# Substitutions in a nanobody against Corynebacterium HypC/HupF

The nanobody covers a surface of the Corynebacterium hydrogenase assembly chaperone HypC/HupF where a β-strand lies between a loop and a helix. This surface mixes hydrophobic and acidic side chains.

Target sequence: MCFGVPGKIIEVTAGPLPTGRVQYNAIASEPVKECSLMYLPEAEVGDYVLVQNKIAVTLMNEDEATECIEELRKNNLLDELPN

Starting binder sequence: QVQLQESGGGLVMTGGSLRLSCAVSGRSSGKYFMAWFRQAPGKEREFVSGMSRNGSRTYSADSVKDRFTISRDKTKNTVYLQMNSLKPEDTAVYYCAAASFYTVGQEYLEEMYNYWGQGTQVTVSS

Predicted starting complex, target first:
């Protein structure tokens, strides 16, 4: 069960404190937010993440993210974004 | 879906070595957090070793971390468990597992893994 809106990584900045830009395509405005990839340094552009307090904590592939987004849509939960 | 098939189990003497293989097939077969679990008779299944999707980060239970090494051949979609200095306590059925979600800090939990192989028996004799 997915606990939050997955966002797609569209940009990664490598280094000792890696960061990612994450686009929430399931949200109408398609917002882009920055997060830390400090715990998921293997994350790549095209991967999906769940973000808590601006830190990516869950990594998933597109198939799993699509299923999660469809479940959230069916339950009318896509108007909520992580911080 | 993803299918996992283990091989390489068998009988080995104490102090010996074995290498287990896990063939991974199906959609997106290269994009899973992979792990080995084992279950000895009368015990619950326990985490042995795991590896991030690209192989850059590995995790091992304390009881095996100096003896077992998980690895991956990216071109063959195959995950390996090299087991050295085997002990009778390592006798178990070894399972390959895959997770389509990876949540930081939960790599040791069975519940994180949604695809499982059928297992391969490893027996270590005195």
């Amino acid at each position: 069960m997915c606990f939050g809106v997955p966002g797609k990584i569209i940009e990664v900045t490598a280094g000792p404190l890696p960061t990612g830009r994450v686009q929430y395509n399931a949200i109408a405005s398609e917002p882009v937010k920055e997060c830390s990839l400090m715990y998921l340094p293997e994350a790549e552009v095209g991967d999906y993440v769940l973000v808590q307090n601006k830190i990516a904590v869950t990594l998933m592939n597109e198939d799993e993210a699509t299923e999660c987004i469809e479940e959230l849509r069916k339950n009318n939960l896509l108007d909520e974004l992580p911080n | 879906q993803v299918q996992l098939q283990e091989s390489g189990g068998g009988l080995v003497m104490t102090g010996g070595s074995l290498r287990l293989s896990c063939a991974v097939s199906g959609r997106s077969s290269g994009k899973y957090f992979m792990a080995w679990f084992r279950q000895a008779p009368g015990k619950e299944r326990e985490f042995v070793s795991g590896m991030s999707r690209n192989g850059s980060r590995t995790y091992s239970a304390d009881s095996v971390k100096d003896r077992f090494t998980i690895s991956r051949d990216k071109t063959k979609n195959t995950v390996y468990l090299q087991m050295n200095s085997l002990k009778p306590e390592d006798t178990a059925v070894y399972y390959c597992a895959a997770a389509s979600f990876y949540t930081v800090g939960q790599e040791y939990l069975e519940e994180m893994y949604n695809y499982w192989g059928q297992g391969t028996q490893v027996t270590v004799s005195s």

All structures and binding effects here are computed predictions, not experimental measurements. Numbering is sequential along each chain and follows no antibody scheme. Each round modifies the baseline, the best binder design so far.

## Round 1: R53→T

Binder R53, in CDR2, forms a salt bridge with target D47 and rests against target L59. All told, the R53→T variant is predicted to bind far more weakly. Threonine makes no lasting contact, probably because it is too short, and new salt bridges from binder K31 to target E44 and D47 do not compensate.

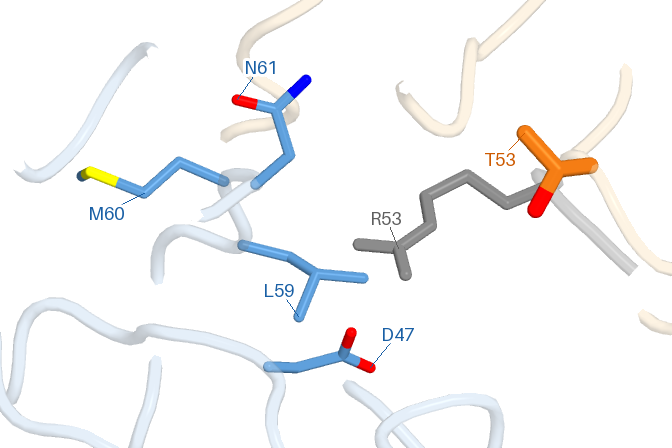
R53→T near target D47, L59, M60 and N61, with the old side chain gray, the new one orange and target residues blue. Each close-up shows one of several predicted models, with close polar atoms joined by dashes; the text follows the consensus of the predictions, so the two can differ.

## Round 2: Y102→F

Binder Y102, in CDR3, lies against target L40 and shares a backbone hydrogen bond with target L59. In the model, Y102→F renders the binder less sticky toward the target. Both interactions persist, so the contacts do not explain the cost of removing the hydroxyl.

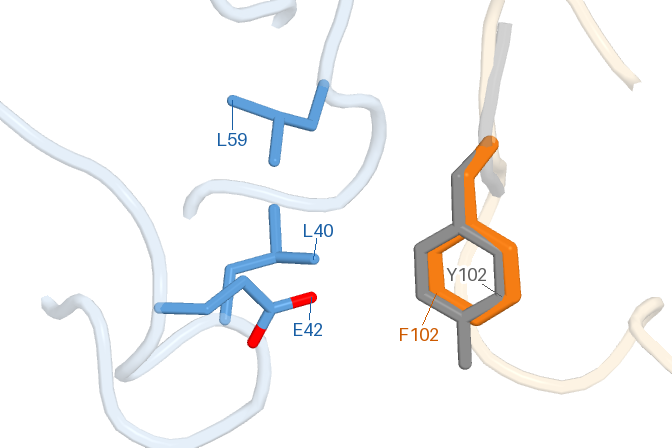
Y102→F near target L40, E42 and L59.

## Round 3: R53→K

R53→K places a different positive side chain beside target D47 and L59. It likely makes the binder looser than the baseline, by prediction. Lysine keeps the salt bridge but loses L59, suggesting that charge supplies only part of arginine's contribution.

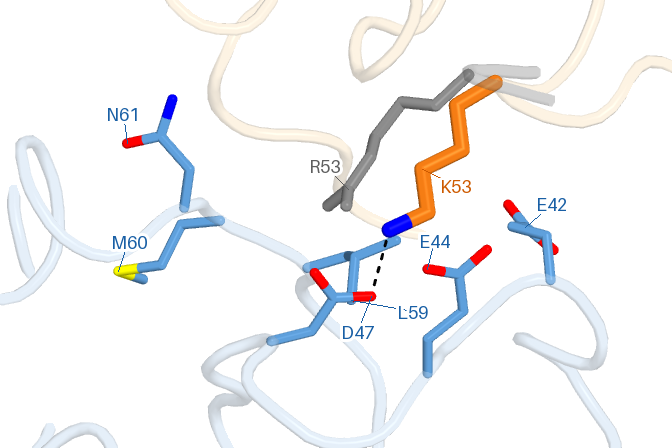
R53→K near target E42, D47 and L59.

## Round 4: S28→D

Binder S28, in CDR1, only grazes target D63. S28→D yields a binder expected to grip about as firmly as the baseline, and is not kept. The aspartate sits near the like charge of D63, while binder N54 gains a contact with target E42 that may offset any repulsion.

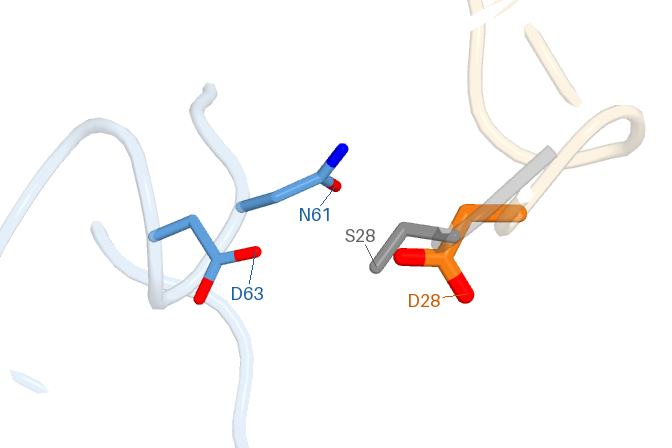
S28→D near target N61 and D63.

## Round 5: S28→N

S28→N puts a neutral amide in place of the same serine at the edge of target D63. It is a predicted improvement and enters the baseline. Asparagine hydrogen-bonds to D63, probably because it reaches farther than serine and, unlike aspartate, offers a donor to the carboxylate.

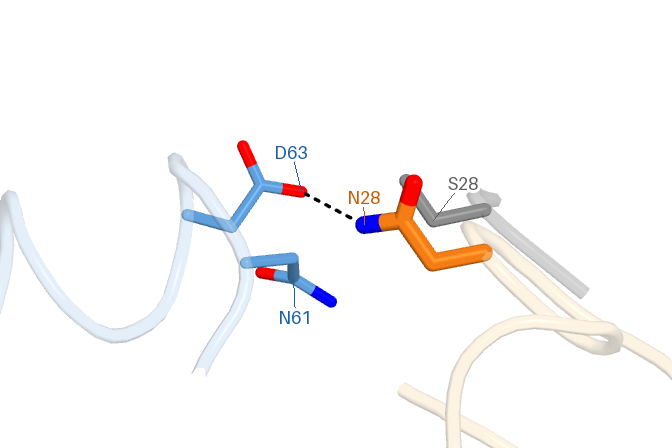
S28→N near target N61 and D63.

## Round 6: Y102→H

Y102→H shrinks the ring at the position contacting target L40 and the L59 backbone. The computed call is better, and histidine joins N28 in the baseline. The contacts are unchanged and leave the gain unexplained. Given the phenylalanine result, a polar ring may suit this site near target E42.

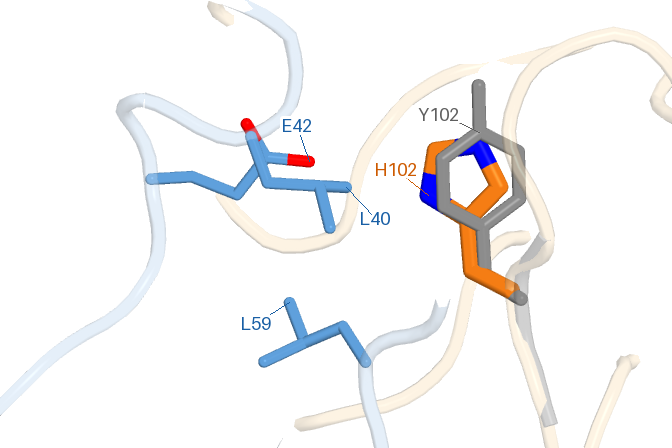
Y102→H near target L40, E42 and L59.

## Round 7: F101→R

Binder F101, in CDR3, lies against target T58, M60 and E64. All told, the F101→R variant shows little change in predicted binding, so phenylalanine stays.

Arginine forms a salt bridge with target E64, hydrogen-bonds to the target M1 backbone and touches target C2 and M60. Binder S100 gains a hydrogen bond to E64, but binder Y32 loses one, and binder K31 and R53 lose theirs to target N61. These changes plausibly cancel.

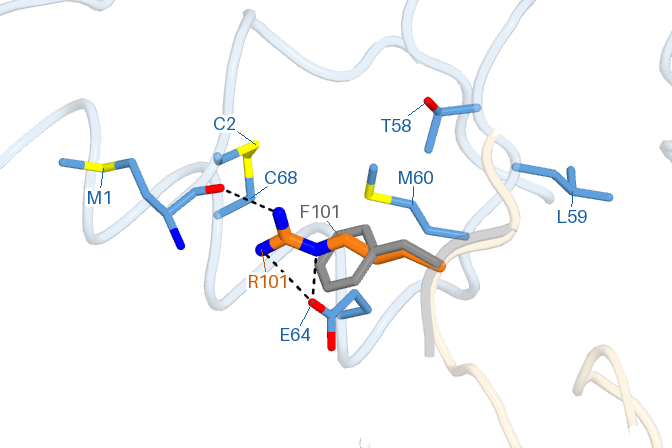
F101→R near target M1, C2, T58, M60 and E64.

## Round 8: H102→D

Binder H102 contacts target L40 and pairs with the target L59 backbone. In the model, H102→D renders the binder far less sticky. No reliable bound arrangement emerges, so the new contacts are unknown. Losing the ring and adding negative charge near target E42 are possible causes.

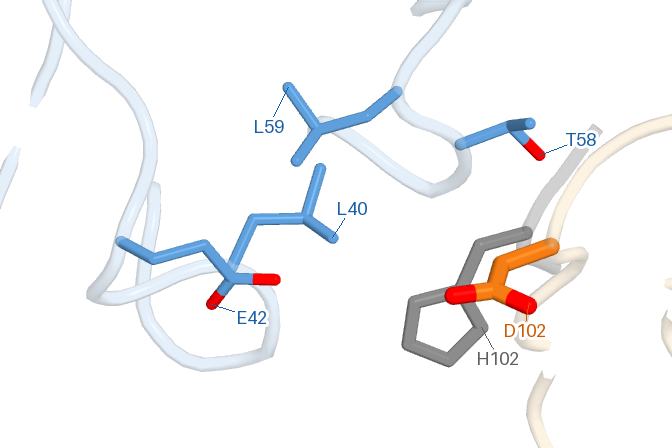
H102→D near target L40, E42, T58 and L59.

## Round 9: R53→W

In this baseline, binder R53 bridges to target D47, touches target E42 and L59, and hydrogen-bonds to target N61. R53→W is predicted to make a looser binder. Tryptophan still touches E42 and L59 and bonds to the E42 backbone, but loses D47 and N61. Binder K31 trades N61 for salt bridges with target E44 and D47. Bulk apparently replaces only part of arginine's role.

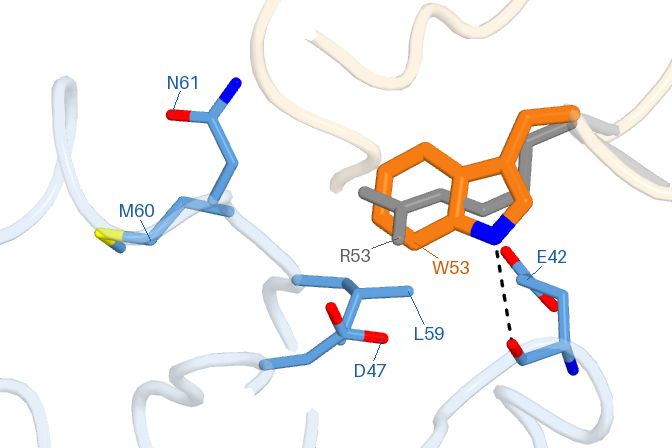
R53→W near target E42, D47, L59 and N61.

## Round 10: R53→N and S100→V

These substitutions replace the arginine paired with target D47 and a CDR3 serine lying against target E64. Together they yield a binder expected to grip far less firmly. Valine keeps the E64 contact, whereas asparagine merely brushes target E42 and L59. The lost salt bridge is a likely cause, although neither substitution is tested alone.

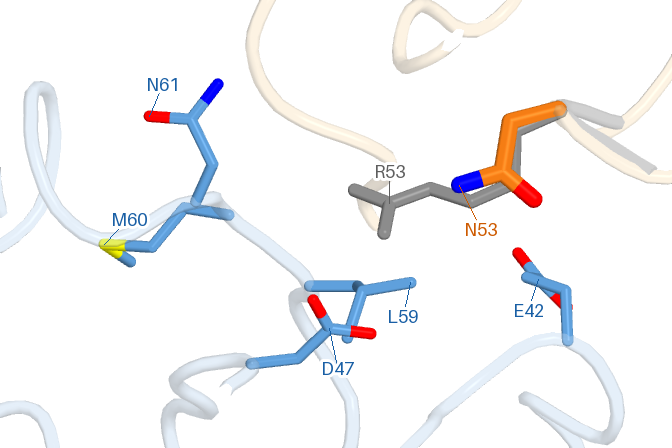
R53→N near target E42, D47, L59 and N61.

## Round 11: R57→Y

Binder R57, in CDR2, touches target P41 and hydrogen-bonds to the target Y39 backbone. R57→Y is predicted to be a wash and is not adopted. Tyrosine keeps P41 and hydrogen-bonds to target E42 instead, while binder H102 loses its contact with target L40. The exchange appears roughly even.

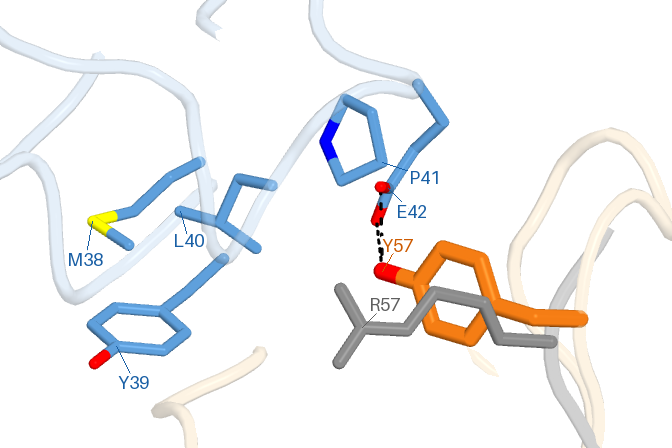
R57→Y near target Y39, P41 and E42.

## Round 12: R53→I and T103→V

Binder R53 pairs with target D47, and binder T103, in CDR3, hydrogen-bonds to target T58. For R53→I with T103→V, the computed call is far worse. Isoleucine retains only target L59, and valine, lacking threonine's hydroxyl, scarcely reaches target V57 and T58. Both polar losses may matter, but their shares cannot be separated.

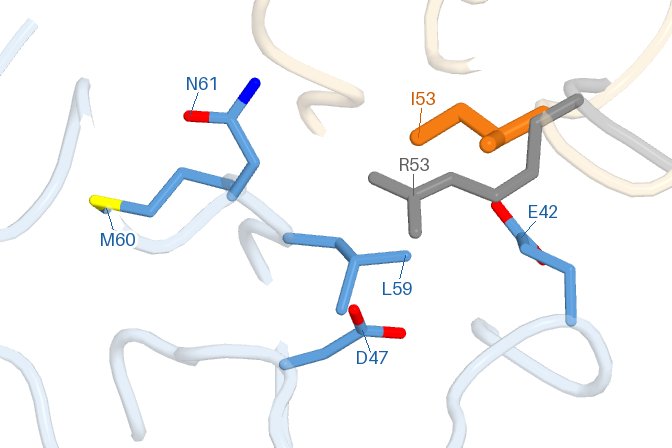
R53→I near target E42, D47, L59 and N61.

## Round 13: H102→S

H102→S removes the ring that rests on target L40. All told, the variant is predicted to bind more weakly. Serine preserves the backbone bond to target L59 but loses L40, which suggests that side-chain packing matters here. New contacts from binder S52 and S56 to target E42 do not make up the difference.

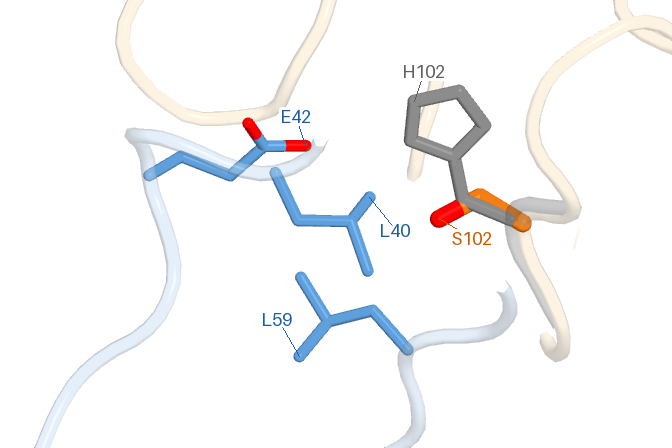
H102→S near target L40, E42 and L59.

## Round 14: Y32→D

Binder Y32, in CDR1, hydrogen-bonds to target E64. In the model, Y32→D renders the binder much less sticky. Aspartate finds no stable partner, and binder R27, N28 and K31 lose contacts around target N61 and D63. Repulsion from the acidic helix may displace CDR1.

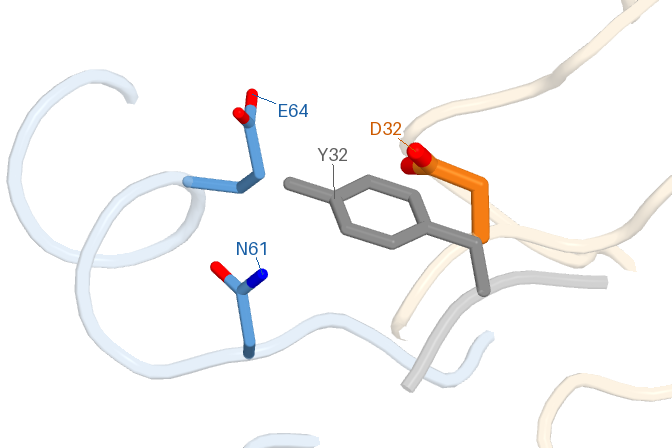
Y32→D near target N61 and E64.

## Round 15: T103→Y and V104→Y

Binder T103 hydrogen-bonds to target T58, while binder V104 nestles among target Y39, L40 and V57 and pairs with the V57 backbone. Changing both to tyrosine is predicted to make a far looser binder. The backbone pairing survives, but the T58 hydrogen bond gives way to simple contact and position 104 loses L40. The rings may be too large, though neither can be blamed individually.

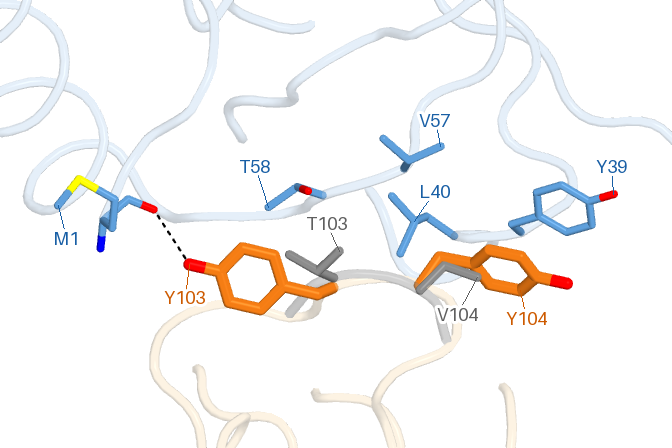
T103→Y and V104→Y near target Y39, L40, V57 and T58.

## Round 16: R27→F and N54→L

Binder R27, in CDR1, forms a salt bridge with target D63, and binder N54, in CDR2, touches target E42. R27→F with N54→L yields a binder expected to grip much less firmly. Leucine still touches E42, but phenylalanine has no lasting contact and binder N28 loses its hydrogen bond to D63. Release of D63 is a plausible cause, although a cost from leucine cannot be excluded.

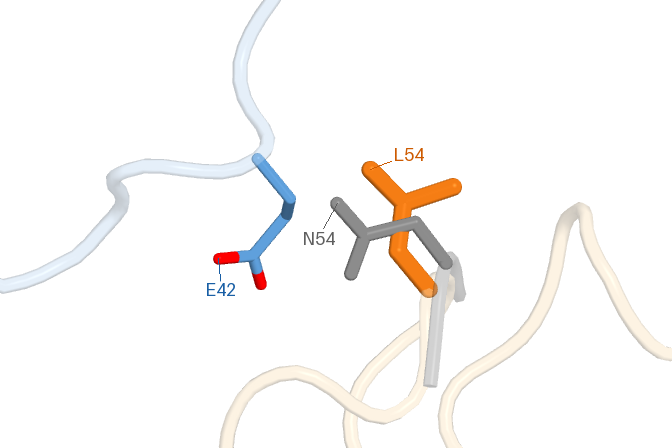
N54→L near target E42.

## Round 17: Y32→N and F101→R

Binder Y32 hydrogen-bonds to target E64, and binder F101 lies against target T58, M60 and E64. Y32→N with F101→R is a predicted improvement, and both are kept.

Arginine forms a salt bridge with E64 and binder S100 gains a hydrogen bond to it. Asparagine has no persistent contact, and binder K31 and R53 lose their bonds to target N61. Because F101→R alone changes little, the gain appears to need Y32→N, either by itself or in combination. The smaller neutral residue may give arginine room beside E64 without the repulsion expected of aspartate.

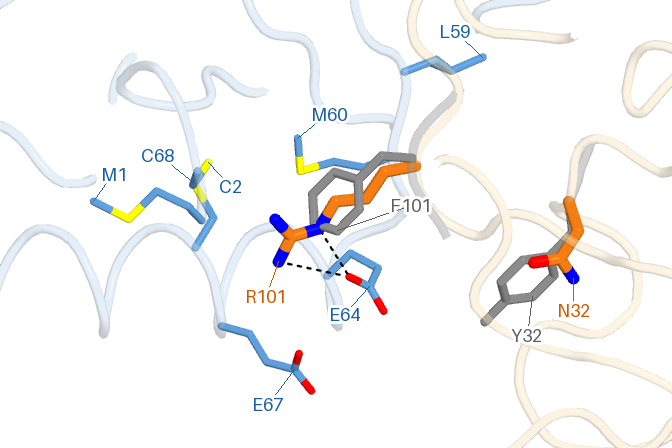
Y32→N and F101→R near target M60, E64, E67 and C68.

## The final design

The best design carries S28→N, Y32→N, F101→R and Y102→H. It is predicted to bind far better than the starting nanobody, and its interface is modelled with confidence.

Final binder sequence: QVQLQESGGGLVMTGGSLRLSCAVSGRNSGKNFMAWFRQAPGKEREFVSGMSRNGSRTYSADSVKDRFTISRDKTKNTVYLQMNSLKPEDTAVYYCAAASRHTVGQEYLEEMYNYWGQGTQVTVSS

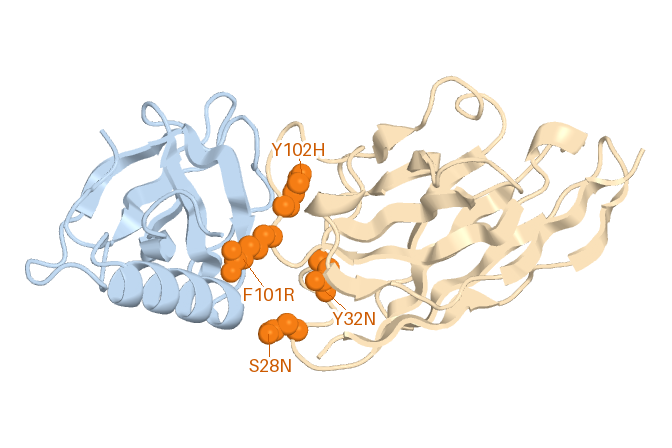
The whole final complex, with the target pale blue, the binder pale orange and side chains that differ from the start as orange spheres.

## What this target wants from a binder

The predictions favor a CDR3 that pairs with the backbone of target L59 and V57 through binder positions 102 and 104. Position 102 does best with a polar ring, histidine, against target L40. Threonine at 103 supplies a hydrogen bond to target T58, and compact valine at 104 fits among target Y39, L40 and V57.

Around this core, the predictions favor positive charges and hydrogen-bond donors facing the target's acids. Binder R53, which reaches both target D47 and L59, outperforms every replacement tried. Binder R27 and N28 engage target D63, while binder S100 and R101 engage target E64, with R101 favored in the company of binder N32. Position 57 accepts arginine or tyrosine.

The modelled results argue against replacing R53, placing aspartate at 32 or 102, or using phenylalanine or serine at 102. On the less specific evidence of paired substitutions, they also disfavor tyrosines at 103 and 104 and hydrophobic replacements for the polar contacts at 27 and 103.